# A nanobody against hydroxymethylpyrimidine/phosphomethylpyrimidine kinase

A phenylalanine at the end of a helix marks this site on the target, hydroxymethylpyrimidine/phosphomethylpyrimidine kinase, an enzyme of thiamine biosynthesis. Around it lie alanines, a leucine and prolines, bordered by arginines and acidic residues. The binder is a nanobody of 113 residues. All structures here, and all verdicts on whether binding rises, falls or holds, come from computation rather than measurement.

Target sequence: MTAPTPPVTPPLVLTVAGSDSGGGAGIQADLKTMLALGTHGMSVLTAVTAQNSRGVQGAWELPVEAVRAQYRSVVDDIGVQAVKTGMLSSAELVETVAELLAGTDAPAVVDPVGVSKHGDALLASSALESVRTRLLPVATVATPNLDEVAQLTGVRVDDETDLRRAAAAVLAFGPRWALIKGGHLAGDAVDLLTDGSEEHWLRAPRLDNRHTHGTGCTLASAVACGLAKGQSVPVAVRAAKEYVTGAITAGFPLGGGIGPVDHGWALGE

Starting nanobody: QVQLVESGGGLVQPGRSLRLSCAASGYTLSKNVVAWYRQAPGKQRELVASIALDDIEYYADSVKGRFTISRDNGKNTVYLQMNSLKPEDTAVYYCNVNSPKYWGQGTQVTVSS

Modelled complex:
């Protein structure tokens, strides 16, 4: 056995997101990822969900004053070295979180899961506009999937050549980097990371594990962990993609529906 | 040293126009996303318009159809043409680039009857 490492404060990572009572996504996935990647994970809870392997049975948004209070409690005493945002369900929450991030000297990974497909058209429209004009401008990395790209930009992606146009449309909102999660356009997973000058294509074979709940949250949180460690965006994203690929490969059944990725796949026994 | 200098702000009556300019030194605007933001008194800074690579343009809903972003390849300058100005457009307008992130000092636009 090696000698214990002297006590050192690990990198500090904050997730600002909703809960998942099933433990596979949300702040649960984020905190598990942060632990697995050697960071001290912290959370600001924006919503409570009743959620299991089959879906979401209920959701309760927290008041913006509660979100602000949690954020101030963390930042004013503990501090942060990177922030990840997840689901923000109203324009008011989006604007509050964007204000808090703008006042924080740390990189932000924005997973733009901002709109319930079951919400009011007006609430959905106003929340999307706040994401475009307030939240994405403060992002170090925006991590939309193709559906979120279509919602935010109107750009639909049919093949890999469309990924550059999708990225340009996302970059127009002002994040420093866009990570377009292309999924399985032609069978293989293809993602594009770009700041408008550099392009980094991340390709992986299709994984046959259907237990993939929490993949998006886990990827965004893993990127934030890399940024908190002082890695450049391309290095953090490549490391996060490798970690998530392992987590998906080790994903396991849970309940009668879709099981989660295994956030702990790389941890010792 | 990167500098972004905004100009063209002022006091105007509703319905009139202004053209804002953002000139850069030490940075190539035509190869990067360049944006106009505004901050009204008591409000958060918000994205107004941007121009990205391949001339992809974005306009906030509040200004769409009234504002136009453009760039001059020869002058390393980006413009915001603001037509049909409303009192709600009153703000300090900032030029911004994101990689790395730099801000200008801002130019005041006041729309008042």
């Amino acid at each position: 056995m090696t000698a214990p490492t002297p006590p050192v404060t690990p990198p500090l990572v904050l997730t600002v997101a909703g809960s998942d009572s099933g433990g596979g996504a949300g702040i649960q996935a984020d905190l598990k990822t942060m632990l697995a990647l050697g960071t001290h994970g912290m959370s600001v809870l924006t919503a409570v969900t009743a959620q299991n392997s089959r879906g979401v049975q209920g959701a309760w948004e927290l008041p913006v004053e509660a979100v602000r209070a949690q954020y101030r409690s963390v930042v004013d005493d503990i501090g942060v070295q990177a922030v990840k945002t997840g689901m923000l369900s109203s324009a008011e929450l989006v604007e509050t979180v964007a204000e808090l991030l703008a006042g924080t000297d740390a990189p932000a990974v924005v997973d733009p899961v901002g709109v319930s497909k079951h919400g009011d058209a007006l609430l959905a429209s106003s929340a999307l506009e706040s994401v475009r004009t307030r939240l994405l401008p403060v992002a170090t990395v925006a991590t939309p999937n193709l559906d979120e790209v279509a919602q935010l930009t109107g750009v639909r992606v049919d093949d890999e050549t469309d990924l550059r146009r999708a990225a340009a449309a996302v970059l127009a909102f002002g994040p420093r980097w866009a990570l377009i999660k292309g999924g399985h356009l032609a069978g293989d997973a293809v993602d594009l990371l770009t700041d408008g000058s550099e392009e980094h294509w991340l390709r992986a074979p299709r994984l046959d594990n259907r237990h993939t709940h929490g993949t998006g949250c886990t990827l965004a949180s893993a990127v934030a962990c890399g940024l908190a460690k002082g890695q450049s965006v391309p290095v953090a994203v490549r490391a996060a993609k490798e970690y998530v690929t392992g987590a998906i490969t080790a994903g396991f059944p849970l309940g009668g529906g879709i099981g989660p990725v295994d956030h702990g796949w790389a941890l010792g026994e | 040293q990167v500098q972004l200098v905004e100009s063209g702000g002022g006091l105007v009556q509703p319905g009139r126009s202004l053209r804002l300019s953002c000139a850069a030194s030490g940075y190539t605007l035509s190869k990067n996303v360049v944006a106009w933001y505004r901050q009204a008194p008591g409000k958060q800074r918000e994205l107004v318009a941007s121009i990205a690579l391949d001339d992809i343009e974005y306009y906030a809903d509040s200004v769409k159809g009234r504002f136009t972003i453009s760039r001059d390849n020869g002058k390393n300058t980006v413009y915001l043409q603001m037509n049909s100005l409303k009192p709600e457009d009153t703000a300090v307008y900032y030029c911004n680039v994101n990689s790395p992130k730099y801000w200008g000092q801002g130019t005041q636009v006041t729309v008042s009857s």

Numbering runs sequentially along each chain, without an antibody scheme. Each step makes one or more replacements in the working design, the best nanobody so far, and is compared with it.

## The surface around target F173

What happens with V33F and Y58Q? The binder's V33, in CDR1, rests against target L171. Its Y58, in CDR2, lies on target R132, T133 and F173 and hydrogen bonds to E129. The variant scores far below the starting design and is dropped. It cannot be placed reliably on the target, so its contacts are unknown. Added bulk at 33, the missing ring at 58, or both could be responsible.

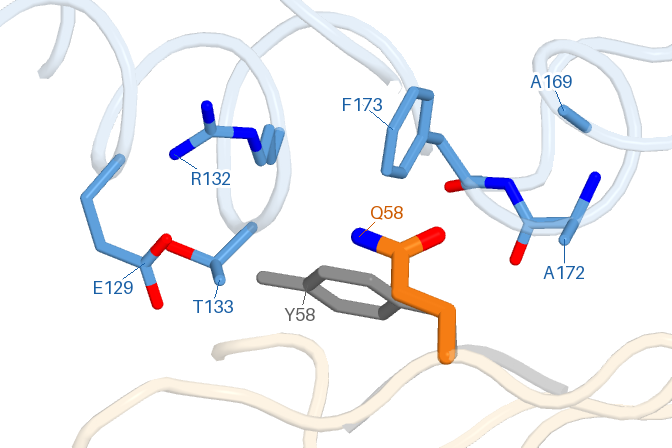
Y58Q laid onto the earlier pose near target E129, R132, T133 and F173, with the old side chain gray, the new one orange and target residues blue. Here and below, any dashes link polar atoms that lie close in one sampled model; the description keeps to bonds found in a majority of the models.

How do V33H and Y58M fare at the same positions? They replace the valine on target L171 and the tyrosine on R132, T133 and F173. The modelled interaction gets much weaker, and the starting design stays. Again no dependable binding arrangement emerges. Methionine is hydrophobic but lacks a flat face, while histidine is larger and more polar than valine, so either may fit poorly.

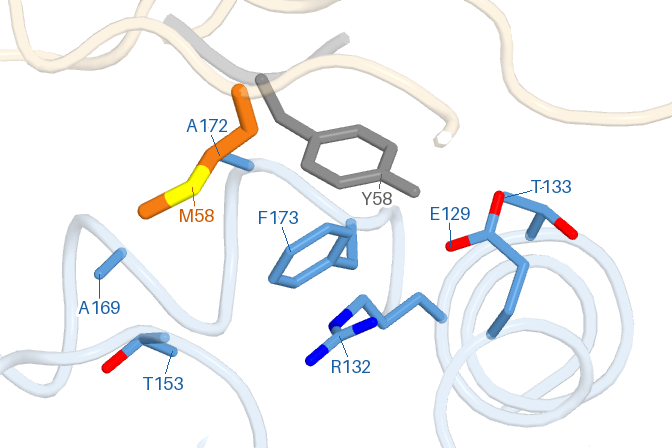
Y58M beside target E129, R132, T133 and F173.

What do Y58F and S99Q do together? The first removes the hydroxyl that bonds to target E129, and the second replaces a CDR3 serine that hydrogen bonds to target D195. The pair is predicted to boost binding greatly and becomes the working design. F58 keeps the ring contacts with R132, T133 and F173, while Q99 lies against D195. Elsewhere, binder Q44 loses its hydrogen bonds to target E99 and R134, and binder N98 leaves target R176. The ring seems to matter more than its hydroxyl, and glutamine may cover the target loop better than serine, but the credit cannot be divided.

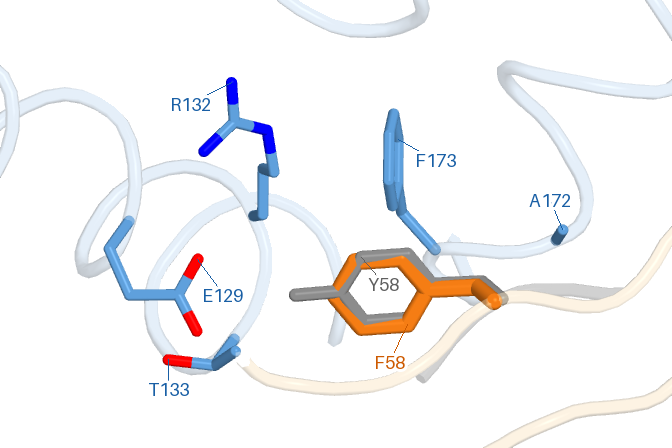
Y58F with target E129, R132, T133 and F173.

## Near target P137 and the D195 loop

Where do L53E and K101P lead? The binder's L53, in CDR2, contacts target G196, and its K101, in CDR3, only grazes target P137. This variant comes out far behind in the prediction and is set aside. With no trustworthy model of the complex, the cause is uncertain. Glutamate may bring negative charge too near target D195, or proline may distort CDR3.

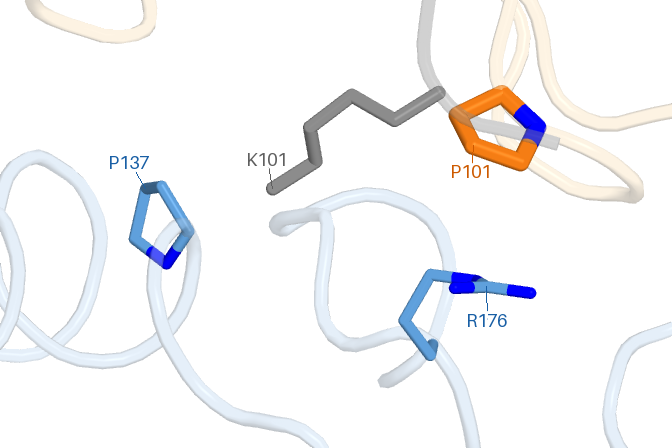
K101P near target P137 and R176.

How does CDR3 respond to Q99G and K101E? Binder Q99 lies against target D195, and K101 brushes P137. The result is far inferior by the score, so both residues stay. Its position on the target is unresolved. Glycine removes the side chain that meets D195 and may loosen the loop, while glutamate reverses a charge, and either could be costly.

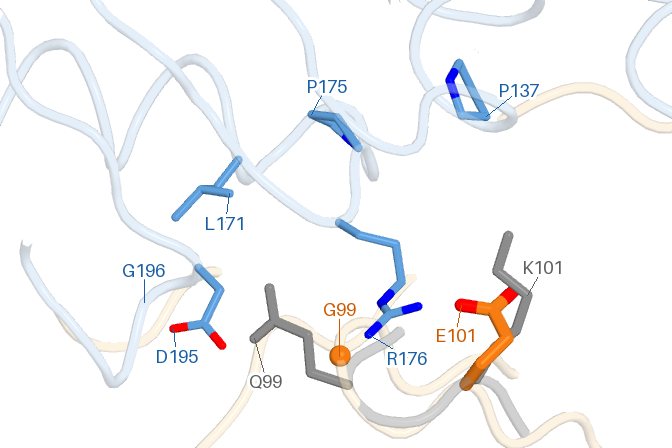
Q99G and K101E laid onto the earlier pose near target P137, R176 and D195.

## CDR2 and its neighbors along the R165 helix

What comes of E57T alone? The binder's E57 sits in CDR2 without steady contact with the target. The variant scores above the working design and takes its place. T57 makes no steady contact either, although binder Q44 regains its hydrogen bond to target R134. The local contacts do not explain the gain, which may be indirect.

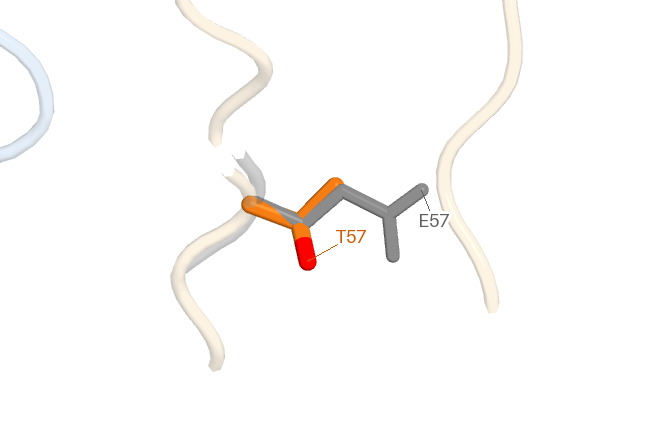
E57T, with no target residue close enough to be drawn.

What is the effect of V33W with Q99Y? Binder V33 now touches target L171 and A172, and Q99 rests on D195. These replacements are predicted to diminish binding sharply, and neither is kept. The variant finds no convincing placement. Both add large rings, and crowding at 33 would fit the earlier results with phenylalanine and histidine, though none of these was tested alone.

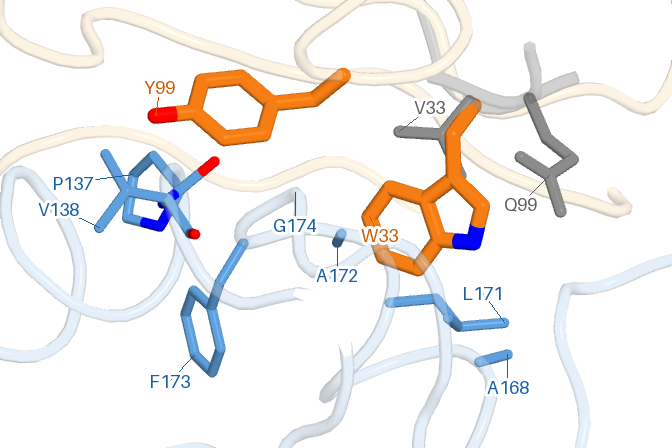
V33W and Q99Y laid onto the earlier pose near target P137, L171, A172 and G174.

How do the adjacent replacements L53A and D54E perform? Binder L53 contacts target G196, whereas D54 has no steady partner. The modelled interaction gets stronger, and both enter the working design. A53 lightly touches target A168, and E54 just reaches R165. A smaller side chain at 53 may let the loop settle toward the helix, while the longer acid extends toward the arginine. This step does not separate the two effects.

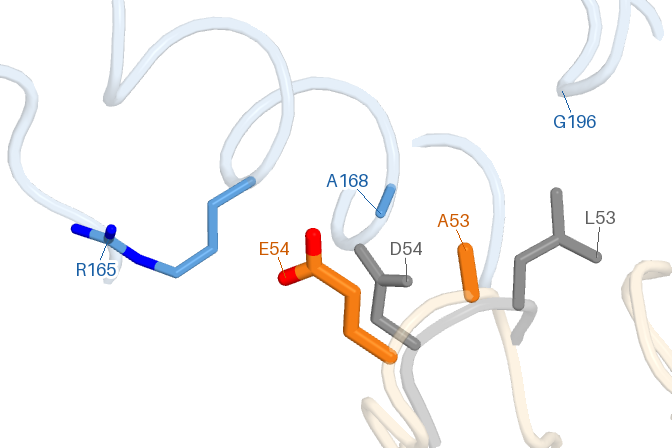
L53A and D54E with target R165, A168 and G196.

What about N32R with T57E, which restores the original glutamate? Neither binder N32, in CDR1, nor T57 touches the target steadily. The pair comes out ahead in the prediction and is carried forward. The new residues make no steady contact either, but binder E54 now lies against target R165 and A168 and forms a backbone hydrogen bond with R165. A shift in the loops may be responsible. Since E57T was itself an improvement, this result shows no general preference for glutamate at 57.

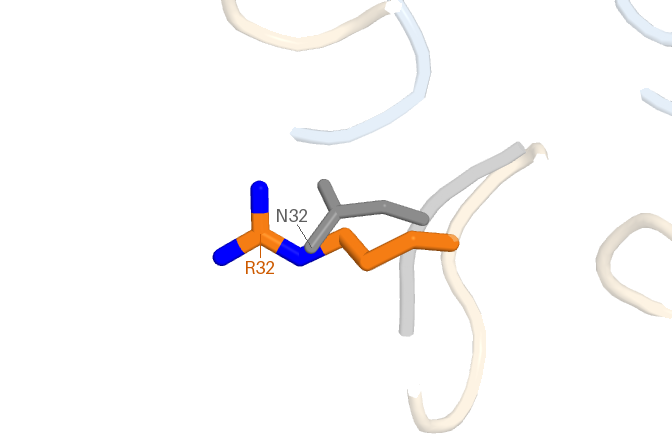
N32R, with no target residue near enough to be drawn.

What follows from E54D, which shortens the side chain by one carbon? Binder E54 rests on target R165 and A168 and has the backbone hydrogen bond with R165. The variant is inferior by the score, so glutamate remains. D54 has no steady contact with the target. Because the charge is unchanged and this is the only replacement, the comparison suggests that reach matters here.

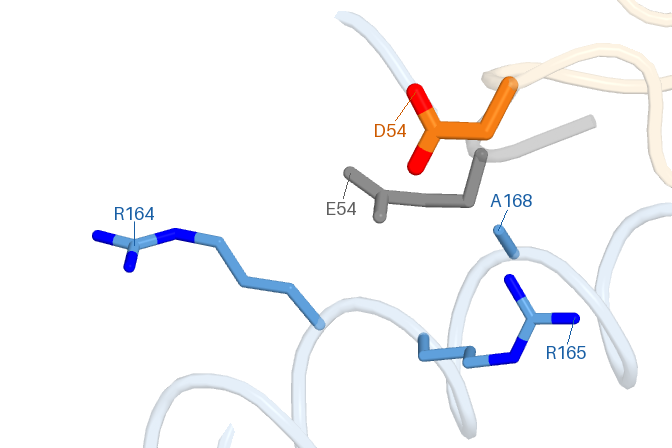
E54D near target R164, R165 and A168.

How do I56F and Q99H compare with the working design? Binder I56 lies across target R165, A168 and A169, and Q99 now hydrogen bonds to the backbone of D195 as well as resting against it. The modelled interaction gets weaker, and the pair is discarded. F56 touches A169 and A172 but no longer R165 or A168, and E54 loses its hydrogen bond with R165. H99 still contacts and hydrogen bonds to D195, and binder Q44 gains contact with target A98. The ring at 56 may disturb the fit along the helix, though histidine could share the blame.

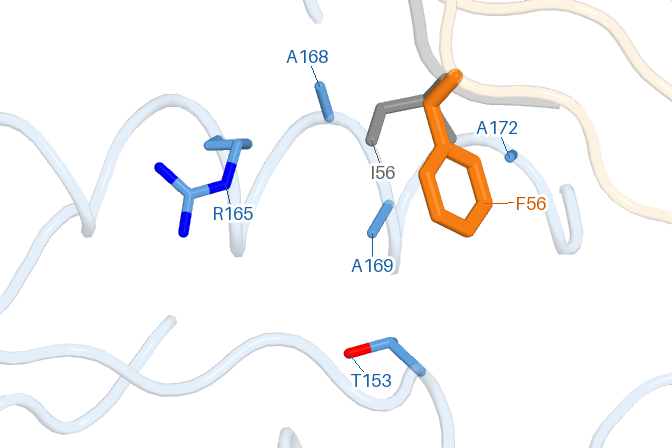
I56F with target R165, A168, A169 and A172.

What do V33K and A53Y bring? The binder's V33 sits on target L171, and its A53 skims A168. The variant scores far below the working design, which is retained. No reliable complex is obtained. Lysine puts a long, charged side chain at a hydrophobic contact, and tyrosine may crowd the neighboring helix, but both explanations are tentative.

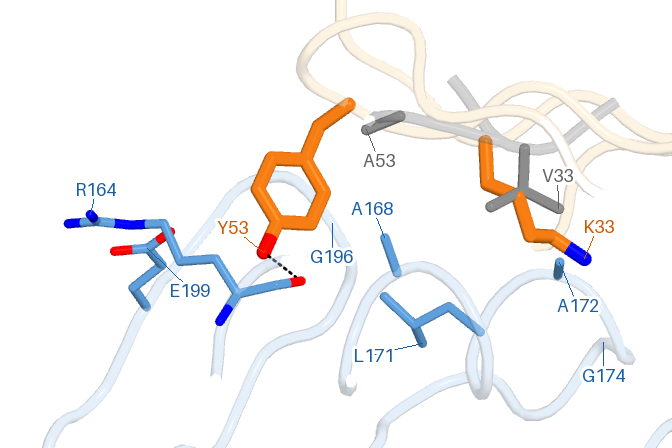
V33K and A53Y near target A168, L171, A172 and G196.

## Around target A172 and F173

Where do S50T and F58Y leave the design? Binder S50, in CDR2, hydrogen bonds to the backbone of target A172, and F58 lies on R132, T133 and F173. Together the replacements come out behind in the prediction and are not adopted. T50 keeps the hydrogen bond and also presses against A172, while Y58 keeps the ring contacts and recovers the bond to E129. The added contacts therefore do not explain the result. Threonine's methyl may be a tight fit, or the tyrosine hydroxyl may cost more to strip of water than its bond repays.

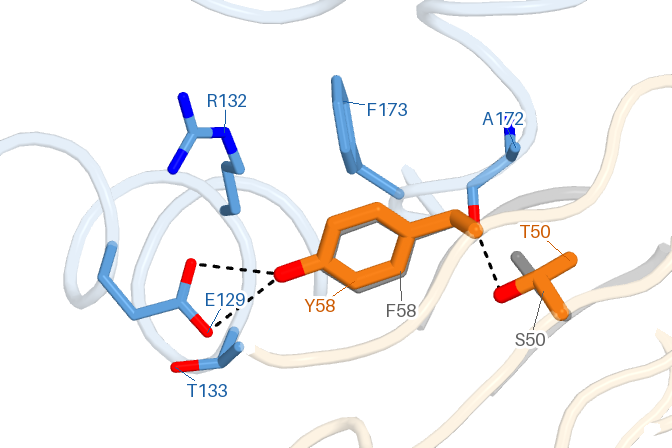
S50T and F58Y with target E129, R132, T133, A172 and F173.

What happens when S50M accompanies Q99W? Both old binder residues hydrogen bond to target backbone, S50 at A172 and Q99 at D195. The change is predicted to diminish binding heavily, and the working design stands. How the variant would sit on the target is unclear. Methionine lacks serine's hydroxyl and tryptophan is much bulkier than glutamine, so lost bonding and crowding are both plausible.

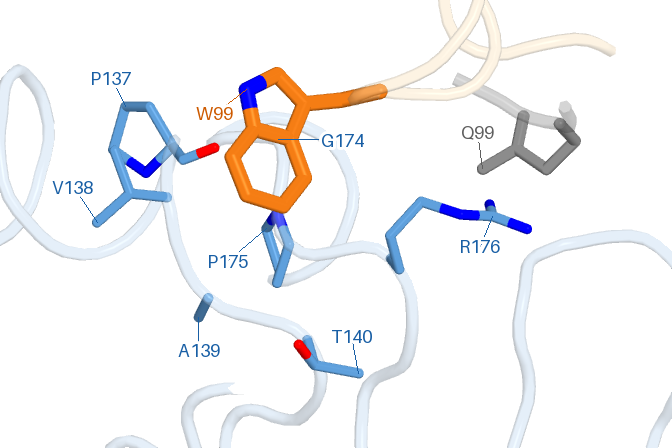
Q99W laid onto the earlier pose near target P137, G174, P175 and R176.

How does the design take I56L and F58K? Binder I56 covers target R165, A168 and A169, and F58 covers R132, T133 and F173. By the score the variant is far inferior, so neither replacement stays. It yields no credible placement. Lysine removes the ring and brings positive charge near R132, which seems the likelier problem, although leucine's different branching may contribute.

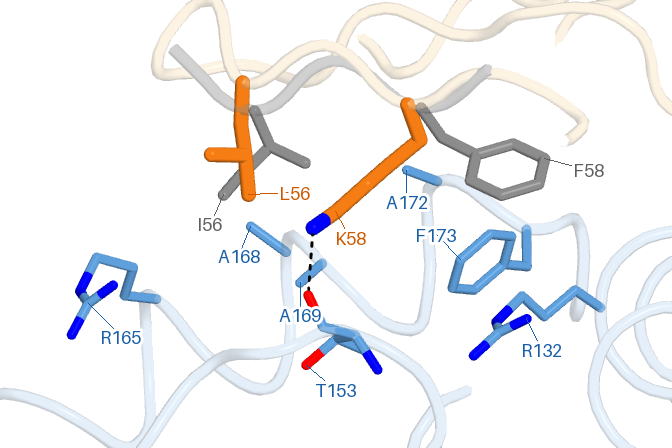
I56L and F58K near target R132, R165, A169 and F173.

What results from S50R and A53P? Binder S50 bonds to the backbone of target A172, and A53 makes slight contact with A168. The modelled interaction gets far weaker, leaving the working design unchanged. The variant's contacts cannot be established. Arginine may be too large for the space beside A172, and proline may bend CDR2 out of shape.

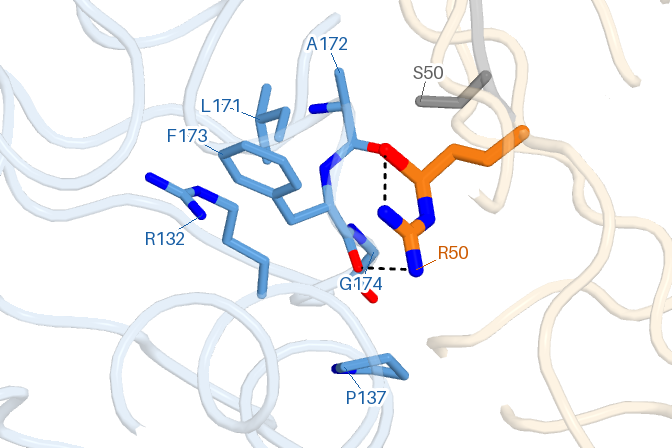
S50R near target R132, L171, A172 and F173.

## The whole interface

The best design overall is the one reached with N32R and T57E. It differs from the start by N32R, L53A, D54E, Y58F and S99Q, with position 57 back at glutamate. It scores far above the starting nanobody, and its interface is predicted with confidence.

Final nanobody: QVQLVESGGGLVQPGRSLRLSCAASGYTLSKRVVAWYRQAPGKQRELVASIAAEDIEFYADSVKGRFTISRDNGKNTVYLQMNSLKPEDTAVYYCNVNQPKYWGQGTQVTVSS

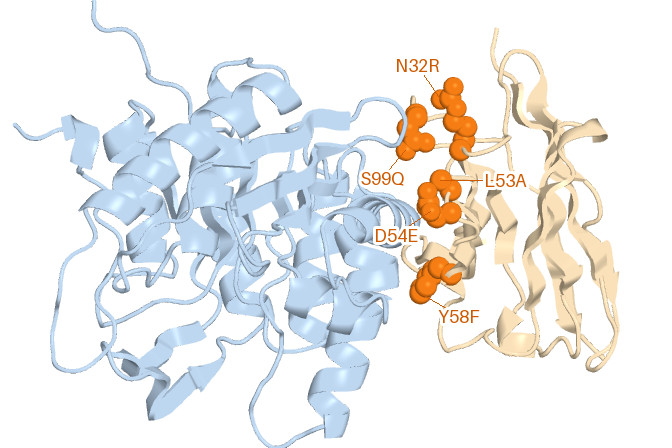
The final complex, with the target pale blue, the binder pale orange and side chains that differ from the start as orange spheres.

The predictions favor an aromatic ring at binder position 58, preferably phenylalanine, against target R132, T133 and F173. Along the neighboring helix they favor compact side chains: valine at 33 on L171, serine at 50 bonding to the A172 backbone, alanine at 53, and isoleucine at 56 across R165, A168 and A169. At 54, glutamate reaches R165 where aspartate falls short. In CDR3, glutamine at 99 suits target D195.

Several unchanged binder residues complete the modelled interface, though their importance is untested. Y37 meets target P137, L47 meets T133 and F173, A52 meets A172, and D61 lies against E129 despite their like charges. Q44 bonds to the E95 backbone, E46 forms a salt bridge with R134, and N98 bonds to the backbone of G174 and P175.

The predictions argue against larger side chains at 33 and 50, loss of the ring at 58, glycine or large aromatics at 99, and proline or glutamate at 53 and 101. These warnings all come from paired replacements, so each is provisional. Overall, the favored binder fits closely against the target's helix with modest side chains, lays a ring beside F173, and reaches the charged rim with polar side chains of sufficient length.